# Mutating a minibinder against an Enterococcus YopX family protein

Target, the YopX family protein from Enterococcus: MIKFRAWVKPGVLSNHLDGVIAEAKPDFLGMNCLVKRNDLAGNECFDEIFDFDDVVLMQYTGLYDVNGKQYCQDDLVKWNGNIYRLIHGTYAFELYGFYYQMQDDPWDYFSEGAYLEGEIIGNIYANPELLSSEIK

Starting binder: DEEEELQEFLEEVYNMAQKILYSKLPLEDKEEILEELKEKADEIFDDPESKNIIDRFFNFLFSQLRRNQ

Predicted structure:
């Protein structure tokens, strides 16, 4: 079973102007997504349903970083001194350069071994400030 | 049952579509592949309710594809 994370877009929730990232279960028959909300004050979690147009779905990889955290689509990955965006490539998950534009490097097959040395440092939705940075 | 089979099928199509979306293929080729997938879906699930769900699903995929270009 494929696992997902969702970003509930800014403006969808009046009390979360930057959006919310949470575990999700898409329903492709209804074109909506069940999002497991645990960002609320208090001691309760609850599920909330959003239309697909209100979220960004991200697919988990089944691969783990050096800290035991599972890589997910659109994670920002520190690897070999650089920050990369993890994308879902044609044959496997791939690293995409730290620029907003796709780099033309078809040989960056993350799933073939680079994941063993990588570290998740955020994602493009929760950490947009990292997209404008360079790592020496 | 038939709803479960359609759900599993559409989940698999979504996964393939995401690979296509982020590929380096030209937009025209991406659209052609999605159109072929829709034709296959329409052949497998030919009842009116399934066709309506399939149409909504692929319209969403096409919209997503065009926004990400």
């Amino acid at each position: 079973m494929i696992k997902f994370r969702a970003w509930v877009k800014p403006g969808v929730l009046s009390n979360h102007l930057d959006g919310v990232i949470a575990e999700a279960k898409p329903d492709f028959l209804g074109m909506n997504c069940l999002v497991k909300r645990n960002d609320l004050a208090g001691n309760e979690c609850f599920d909330e349903i959003f239309d697909f147009d209100d979220v960004v779905l991200m697919q988990y990889t089944g691969l783990y970083d050096v800290n035991g955290k599972q890589y997910c689509q659109d994670d920002l990955v520190k690897w070999n001194g650089n920050i990369y965006r993890l994308i879902h490539g044609t044959y496997a998950f791939e690293l995409y350069g730290f620029y907003y534009q796709m780099q033309d490097d078809p040989w960056d097959y993350f799933s073939e071994g680079a994941y063993l040395e990588g570290e998740i440092i955020g994602n493009i939705y929760a950490n947009p400030e990292l997209l404008s940075s360079e790592i020496k | 049952d038939e709803e479960e089979e359609l759900q599993e099928f559409l989940e698999e199509v979504y996964n393939m579509a995401q690979k296509i979306l982020y590929s380096k293929l030209p937009l025209e080729d991406k659209e052609e592949i999605l159109e072929e997938l829709k034709e296959k879906a329409d052949e497998i699930f030919d009842d009116p309710e399934s066709k309506n769900i399939i149409d909504r699903f692929f319209n969403f995929l096409f919209s997503q594809l065009r926004r990400n270009q």

All structures and binding outcomes here are computed, not measured.

## Trial 1

Engineered into the starting binder, the first template, Glu3→Phe + Gln7→Leu is predicted to preserve binding. Both new side chains still rest on target Leu29, but Leu7 cannot make glutamine's hydrogen bonds to the backbone of target Phe28 and Leu29. Added hydrophobic contact may offset that loss. The template stays.

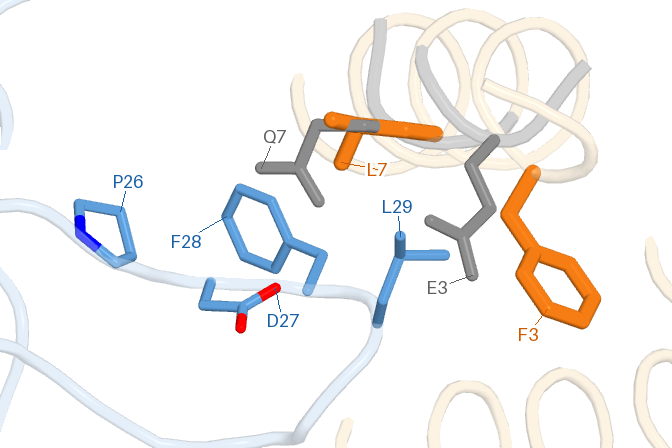
Gln7→Leu + Glu3→Phe, with old side chains gray, new ones orange, and target Pro26, Asp27, Phe28 and Leu29 blue. Throughout, dashed lines are the polar contacts of just the one model drawn; the text counts only contacts that most of the models share.

## Trial 2

For Leu6→Ile + Tyr22→Arg + Phe57→Leu + Phe60→Gln, the model expects binding to fall. In the template, Leu6 meets target Leu29, Tyr22 meets target His88, and the phenylalanines cover target Phe28, Met31 and Phe52. Stripping aromatic rings from that hydrophobic patch is a plausible cause, but the variant has no reliable pose to confirm it, and is dropped.

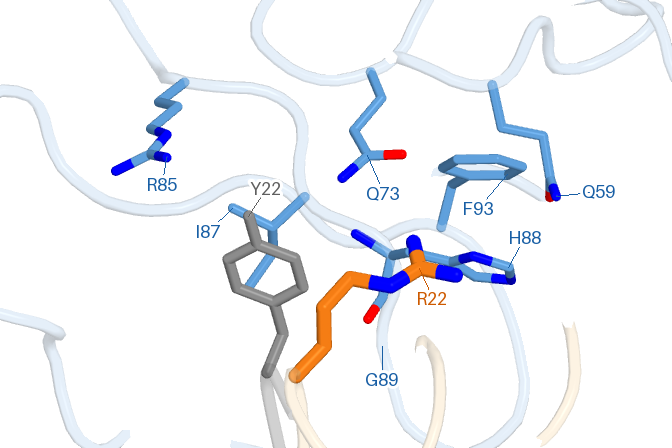
Tyr22→Arg, laid onto the template's pose, with target Gln73, Arg85 and His88.

## Trial 3

The Leu10→Phe + Asn15→Trp variant's predicted affinity seems about the same as the template's. Phe10 keeps target Phe28 and adds Leu29. Trp15 trades target Ile2 and a hydrogen bond to Gln59 for packing against target Phe4, Met58 and Gln59, while binder Tyr14 loses target Phe4. Gains and losses may cancel, and neither mutation is kept.

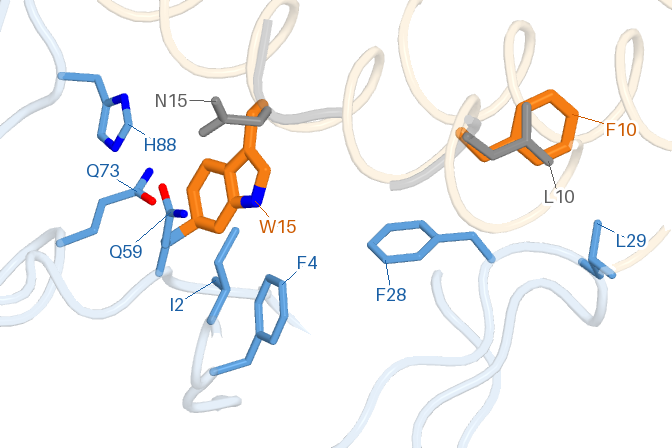
Asn15→Trp + Leu10→Phe, with target Phe4, Phe28, Leu29 and Gln59.

## Trial 4

Built into the template, Asn15→Ser + Asp55→Ser tightens predicted binding. The smaller Ser15 gives up target Ile2 but keeps the hydrogen bond to target Gln59, and a hydrogen bond from binder Gln7 moves along the target backbone from Leu29 to Pro26. Binder position 55 has no lasting contact before or after. Neither mutation can be credited alone, and both enter the template.

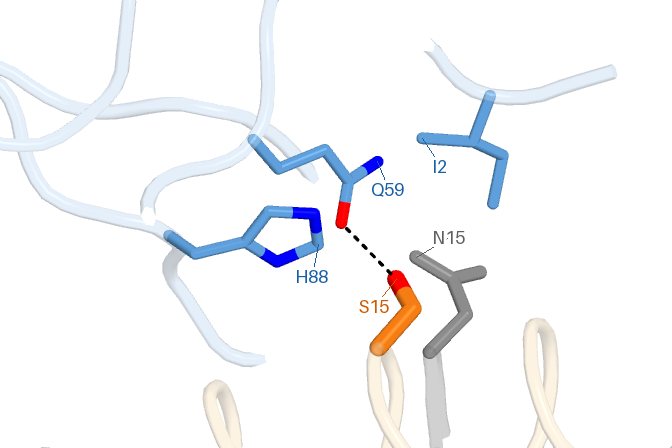
Asn15→Ser, with target Ile2, Gln59 and His88.

## Trial 5

For Glu11→Tyr + Glu12→Ile + Ser15→Thr + Phe60→Ala, the model expects binding to fall sharply. In the template, Glu11 lies against target Phe28, Glu12 grazes target Ile2, and Ser15 bonds to target Gln59. Alanine is probably too small to replace Phe60 against target Met31 and Phe52, although without a dependable pose the cause is uncertain. The template stands.

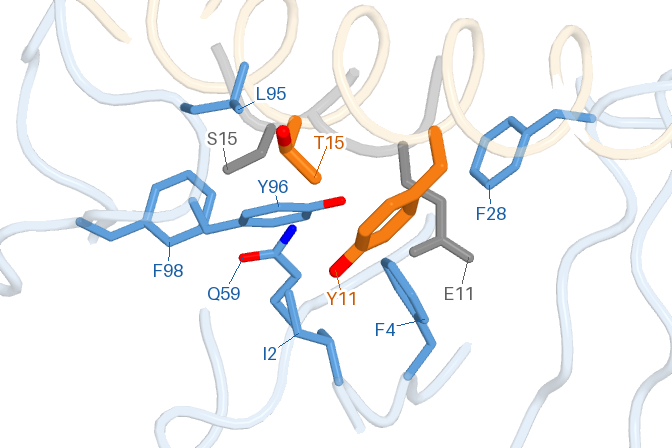
Glu11→Tyr + Ser15→Thr, with target Ile2, Phe4, Phe28 and Gln59.

## Trial 6

The Glu11→Tyr + Lys19→Ala + Phe60→Met + Ser63→Lys variant's modelled affinity is higher than the template's. Where Glu11 meets only target Phe28, Tyr11 also spreads over target Met1, Ile2, Phe4 and Pro26, and hydrogen-bonds to that proline's backbone. A ring with a polar tip plausibly suits this nonpolar surface better than a carboxylate. Ala19 retains target His88, flexible Met60 adds target Phe28 to Met31 and Phe52, and Lys63 forms a new salt bridge with target Asp53.

Elsewhere, binder Ser23 reaches target Thr90 and binder Arg56 reaches target Met31. Binder Gln7 swaps its hydrogen bond from target Pro26 to Asp27 and stops packing against Phe28, while binder Glu3 eases off target Leu29. Tyr11 looks influential but is not tested alone. All four mutations carry forward.

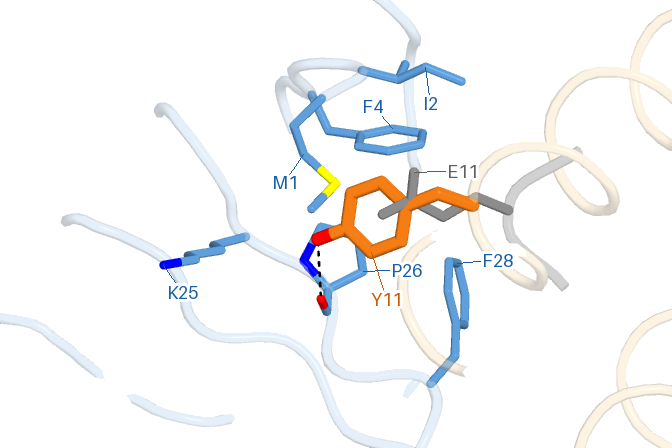
Glu11→Tyr, with target Met1, Ile2, Phe4, Pro26 and Phe28.

## Trial 7

Engineered into the template, Glu3→Ile + Gln7→Leu + Tyr14→Trp + Gln18→Tyr greatly loosens predicted binding, and the model cannot place the binder reliably. Mutations at binder positions 3 and 7 are tolerated in trial 1, so suspicion falls on enlarging Tyr14, seated against target Phe4, Phe28 and Leu57, or Gln18, beside target His88. The set is discarded.

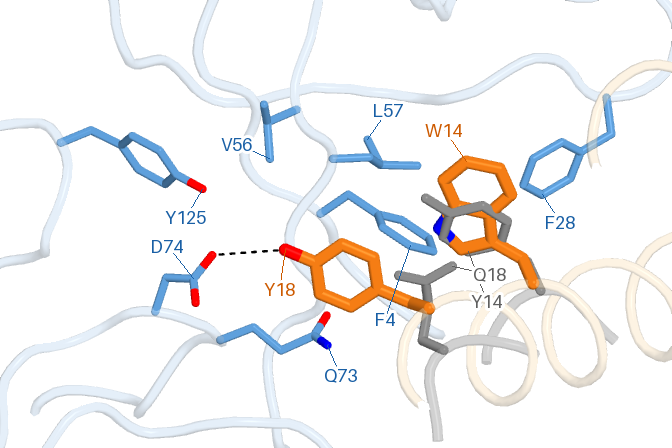
Tyr14→Trp + Gln18→Tyr, with target Phe4, Phe28, Leu57 and Gln73.

## Trial 8

For Ala19→Gln + Ile53→Met, the model expects binding to hold. Gln19 adds a hydrogen bond to its contact with target His88, Met53 sits on target Leu29 like isoleucine, and binder Glu3 returns to that leucine. The new bond may only repay the cost of shedding water. The template is unchanged.

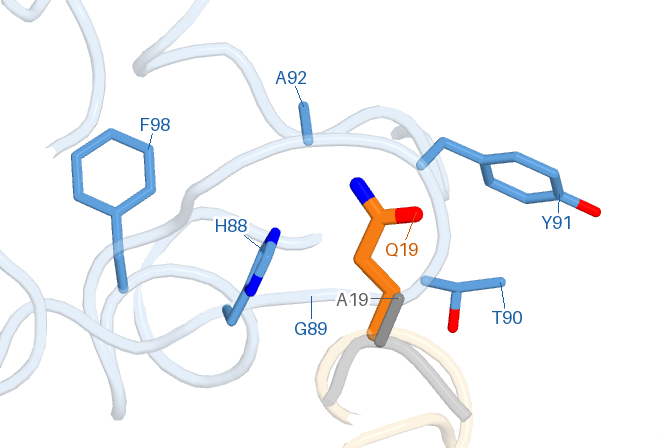
Ala19→Gln, with target His88, Gly89 and Thr90.

## Trial 9

The Glu3→Ser + Leu37→Ala variant's computed affinity roughly matches the template's. Either residue at binder position 3 only brushes target Leu29, and position 37, on the binder's second helix, makes no stable target contact. Neither mutation is retained.

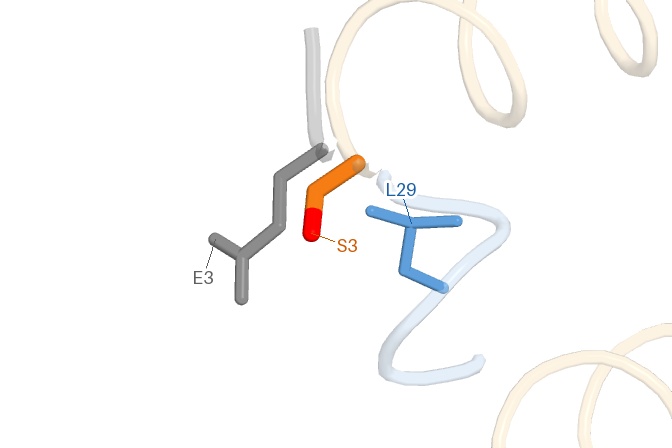
Glu3→Ser, with target Leu29.

## Trial 10

Introduced into the template, Arg56→Ile + Phe57→Ser is predicted to weaken binding severely. The original side chains lie against target Met31 and Phe28 respectively, and the variant finds no trustworthy pose. Small, polar serine probably leaves target Phe28 poorly covered, though Ile56 may contribute. The pair is dropped.

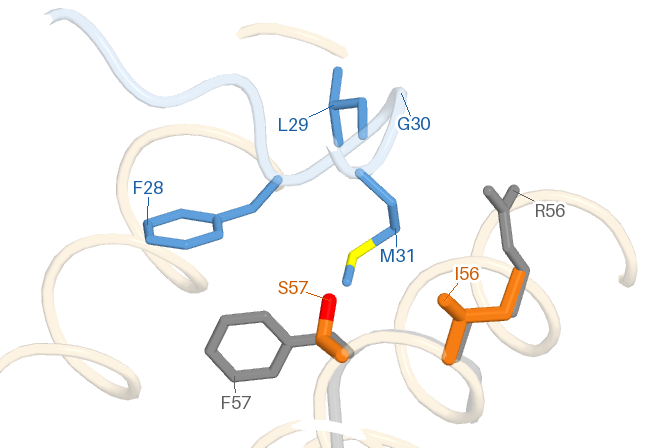
Phe57→Ser + Arg56→Ile, laid onto the template's pose, with target Phe28, Leu29, Gly30 and Met31.

## Trial 11

For Glu3→Pro + Ser15→Glu + Ala19→Ile + Lys63→Arg, the model expects binding to fall. Pro3 still skims target Leu29, and Arg63 keeps the salt bridge to target Asp53. Glu15 exchanges the hydrogen bond to target Gln59 for contact with Ile2, and Ile19 only grazes target His88, Gly89 and Thr90. Binder Tyr14 loses target Leu57, and binder Ser23 loses target Thr90. The mutations at 15 and 19 may unseat the first helix. The template stays.

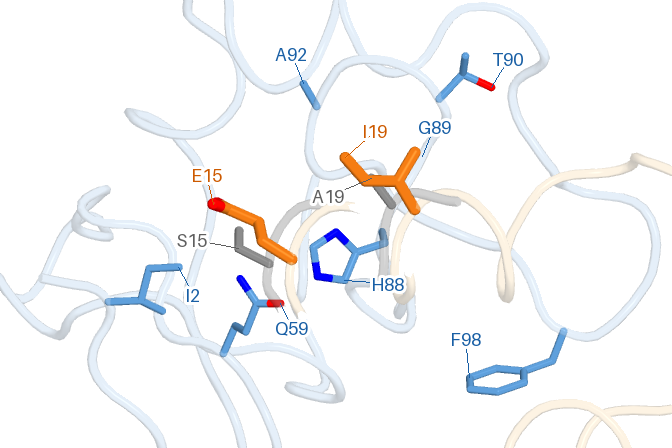
Ala19→Ile + Ser15→Glu, with target Ile2, Gln59, His88 and Thr90.

## Trial 12

The Lys24→Arg variant's predicted affinity appears level with the template's. This loop residue keeps its charge and shifts from faint contact with target Thr90 to faint contact with target Asp104, Asp105 and Pro106. Binder Ser23 leaves target Thr90 at no evident cost. The mutation is not adopted.

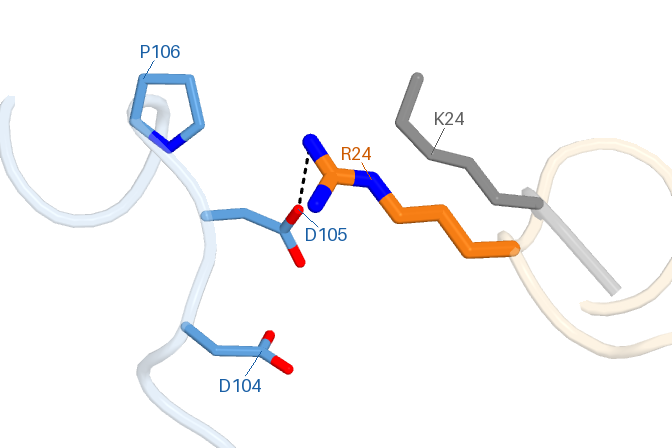
Lys24→Arg, with target Asp104, Asp105 and Pro106.

## Trial 13

Placed in the template, Glu8→Lys preserves modelled binding. Both side chains lean on target Met1, suggesting that charge matters little here. Binder Ser15 gains a hydrogen bond to target His88, while binder Ser23 loses target Thr90. The template keeps Glu8.

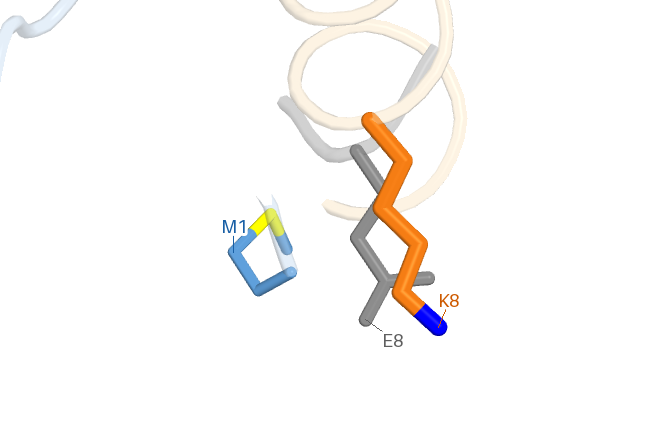
Glu8→Lys, with target Met1.

## Trial 14

For Glu8→Ala + Tyr14→Asn + Lys24→Arg + Phe57→Met, the model expects binding to fall steeply. Ala8 loses target Met1, and Asn14 keeps target Phe28 but gives up Phe4 and Leu57. Met57 holds target Phe28 and adds Met31, yet binder Met60 loses that phenylalanine. Since Lys24→Arg alone is neutral, thinner packing over the hydrophobic patch is the likely cause. Nothing carries forward.

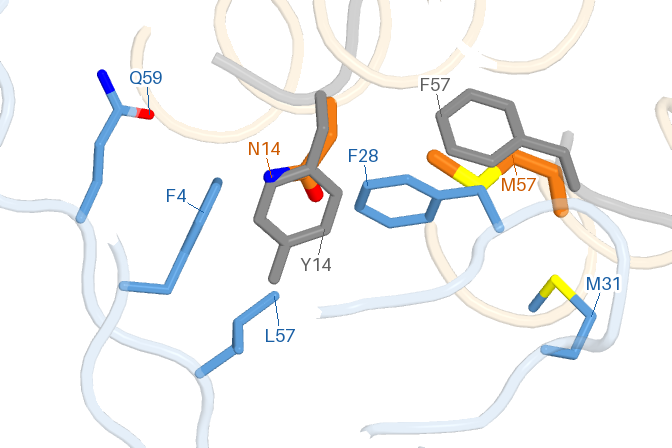
Tyr14→Asn + Phe57→Met, with target Phe4, Phe28, Met31 and Leu57.

## Trial 15

The Glu3→Met + Asn52→Gly variant's expected affinity is about that of the template. Met3, like glutamate, hardly reaches target Leu29, and binder position 52 has no persistent target contact in either form. The template stands.

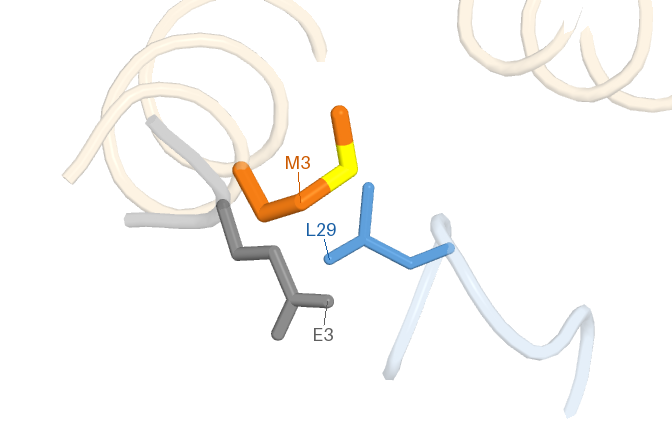
Glu3→Met, with target Leu29.

## Trial 16

Engineered into the template, Tyr22→Gly tightens predicted binding. Tyr22 here only brushes target Gln73, Arg85 and Thr90, and Gly22 makes no lasting contact, so the contacts do not explain the gain. Removing a bulky, poorly engaged ring may let the helix settle. The mutation is kept.

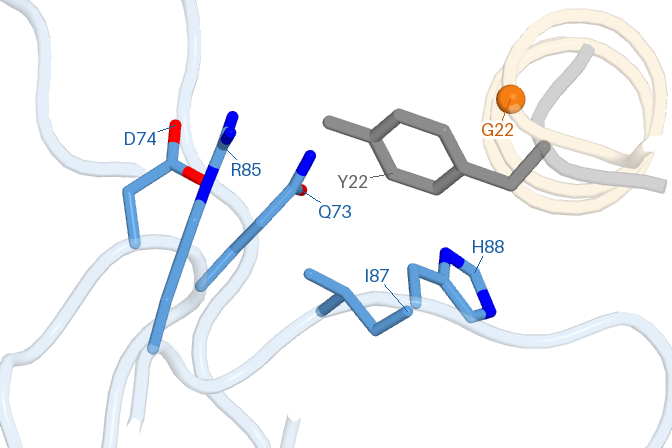
Tyr22→Gly, with target Gln73, Arg85 and His88.

## The resulting design

The best design carries Glu11→Tyr + Asn15→Ser + Lys19→Ala + Tyr22→Gly + Asp55→Ser + Phe60→Met + Ser63→Lys. It is predicted to bind far better than the starting binder, through a confidently modelled interface.

Final binder: DEEEELQEFLYEVYSMAQAILGSKLPLEDKEEILEELKEKADEIFDDPESKNIISRFFNMLFKQLRRNQ

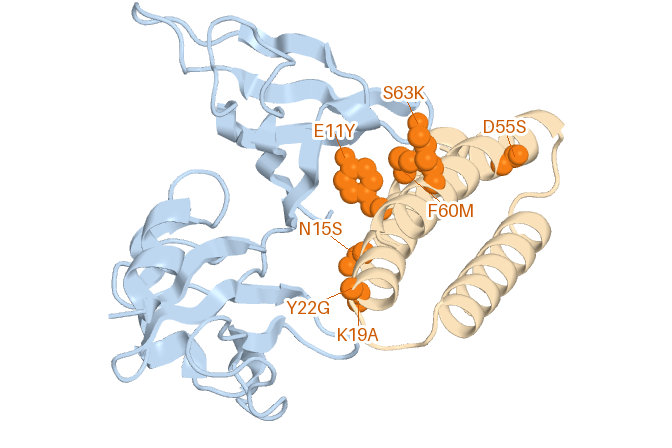
The whole final complex, with the target pale blue, the binder pale orange, and side chains that differ from the start as orange spheres.

## What this target wants

The predictions favor large aromatic or hydrophobic side chains around target Phe28. The binder's first helix supplies Leu10, Tyr11 and Tyr14, with the tyrosines extending to target Phe4. Its third helix supplies Phe57 and Met60, while binder Leu6 and Ile53 cover target Leu29.

Polar contacts complete the modelled site: binder Gln7 bonds to target Asp27 and the Phe28 backbone, binder Ser15 bonds to target Gln59, and binder Lys63 and Arg67 pair with target Asp53. Small residues do well at binder positions 15, 19 and 22, though only Gly22 is tested alone. Binder positions 3, 24, 37 and 52 show little to gain.

The predictions argue against replacing binder Tyr14 or Phe57, or putting a small or polar residue at position 60. Every variant that does so fares worse, although each also carries other mutations.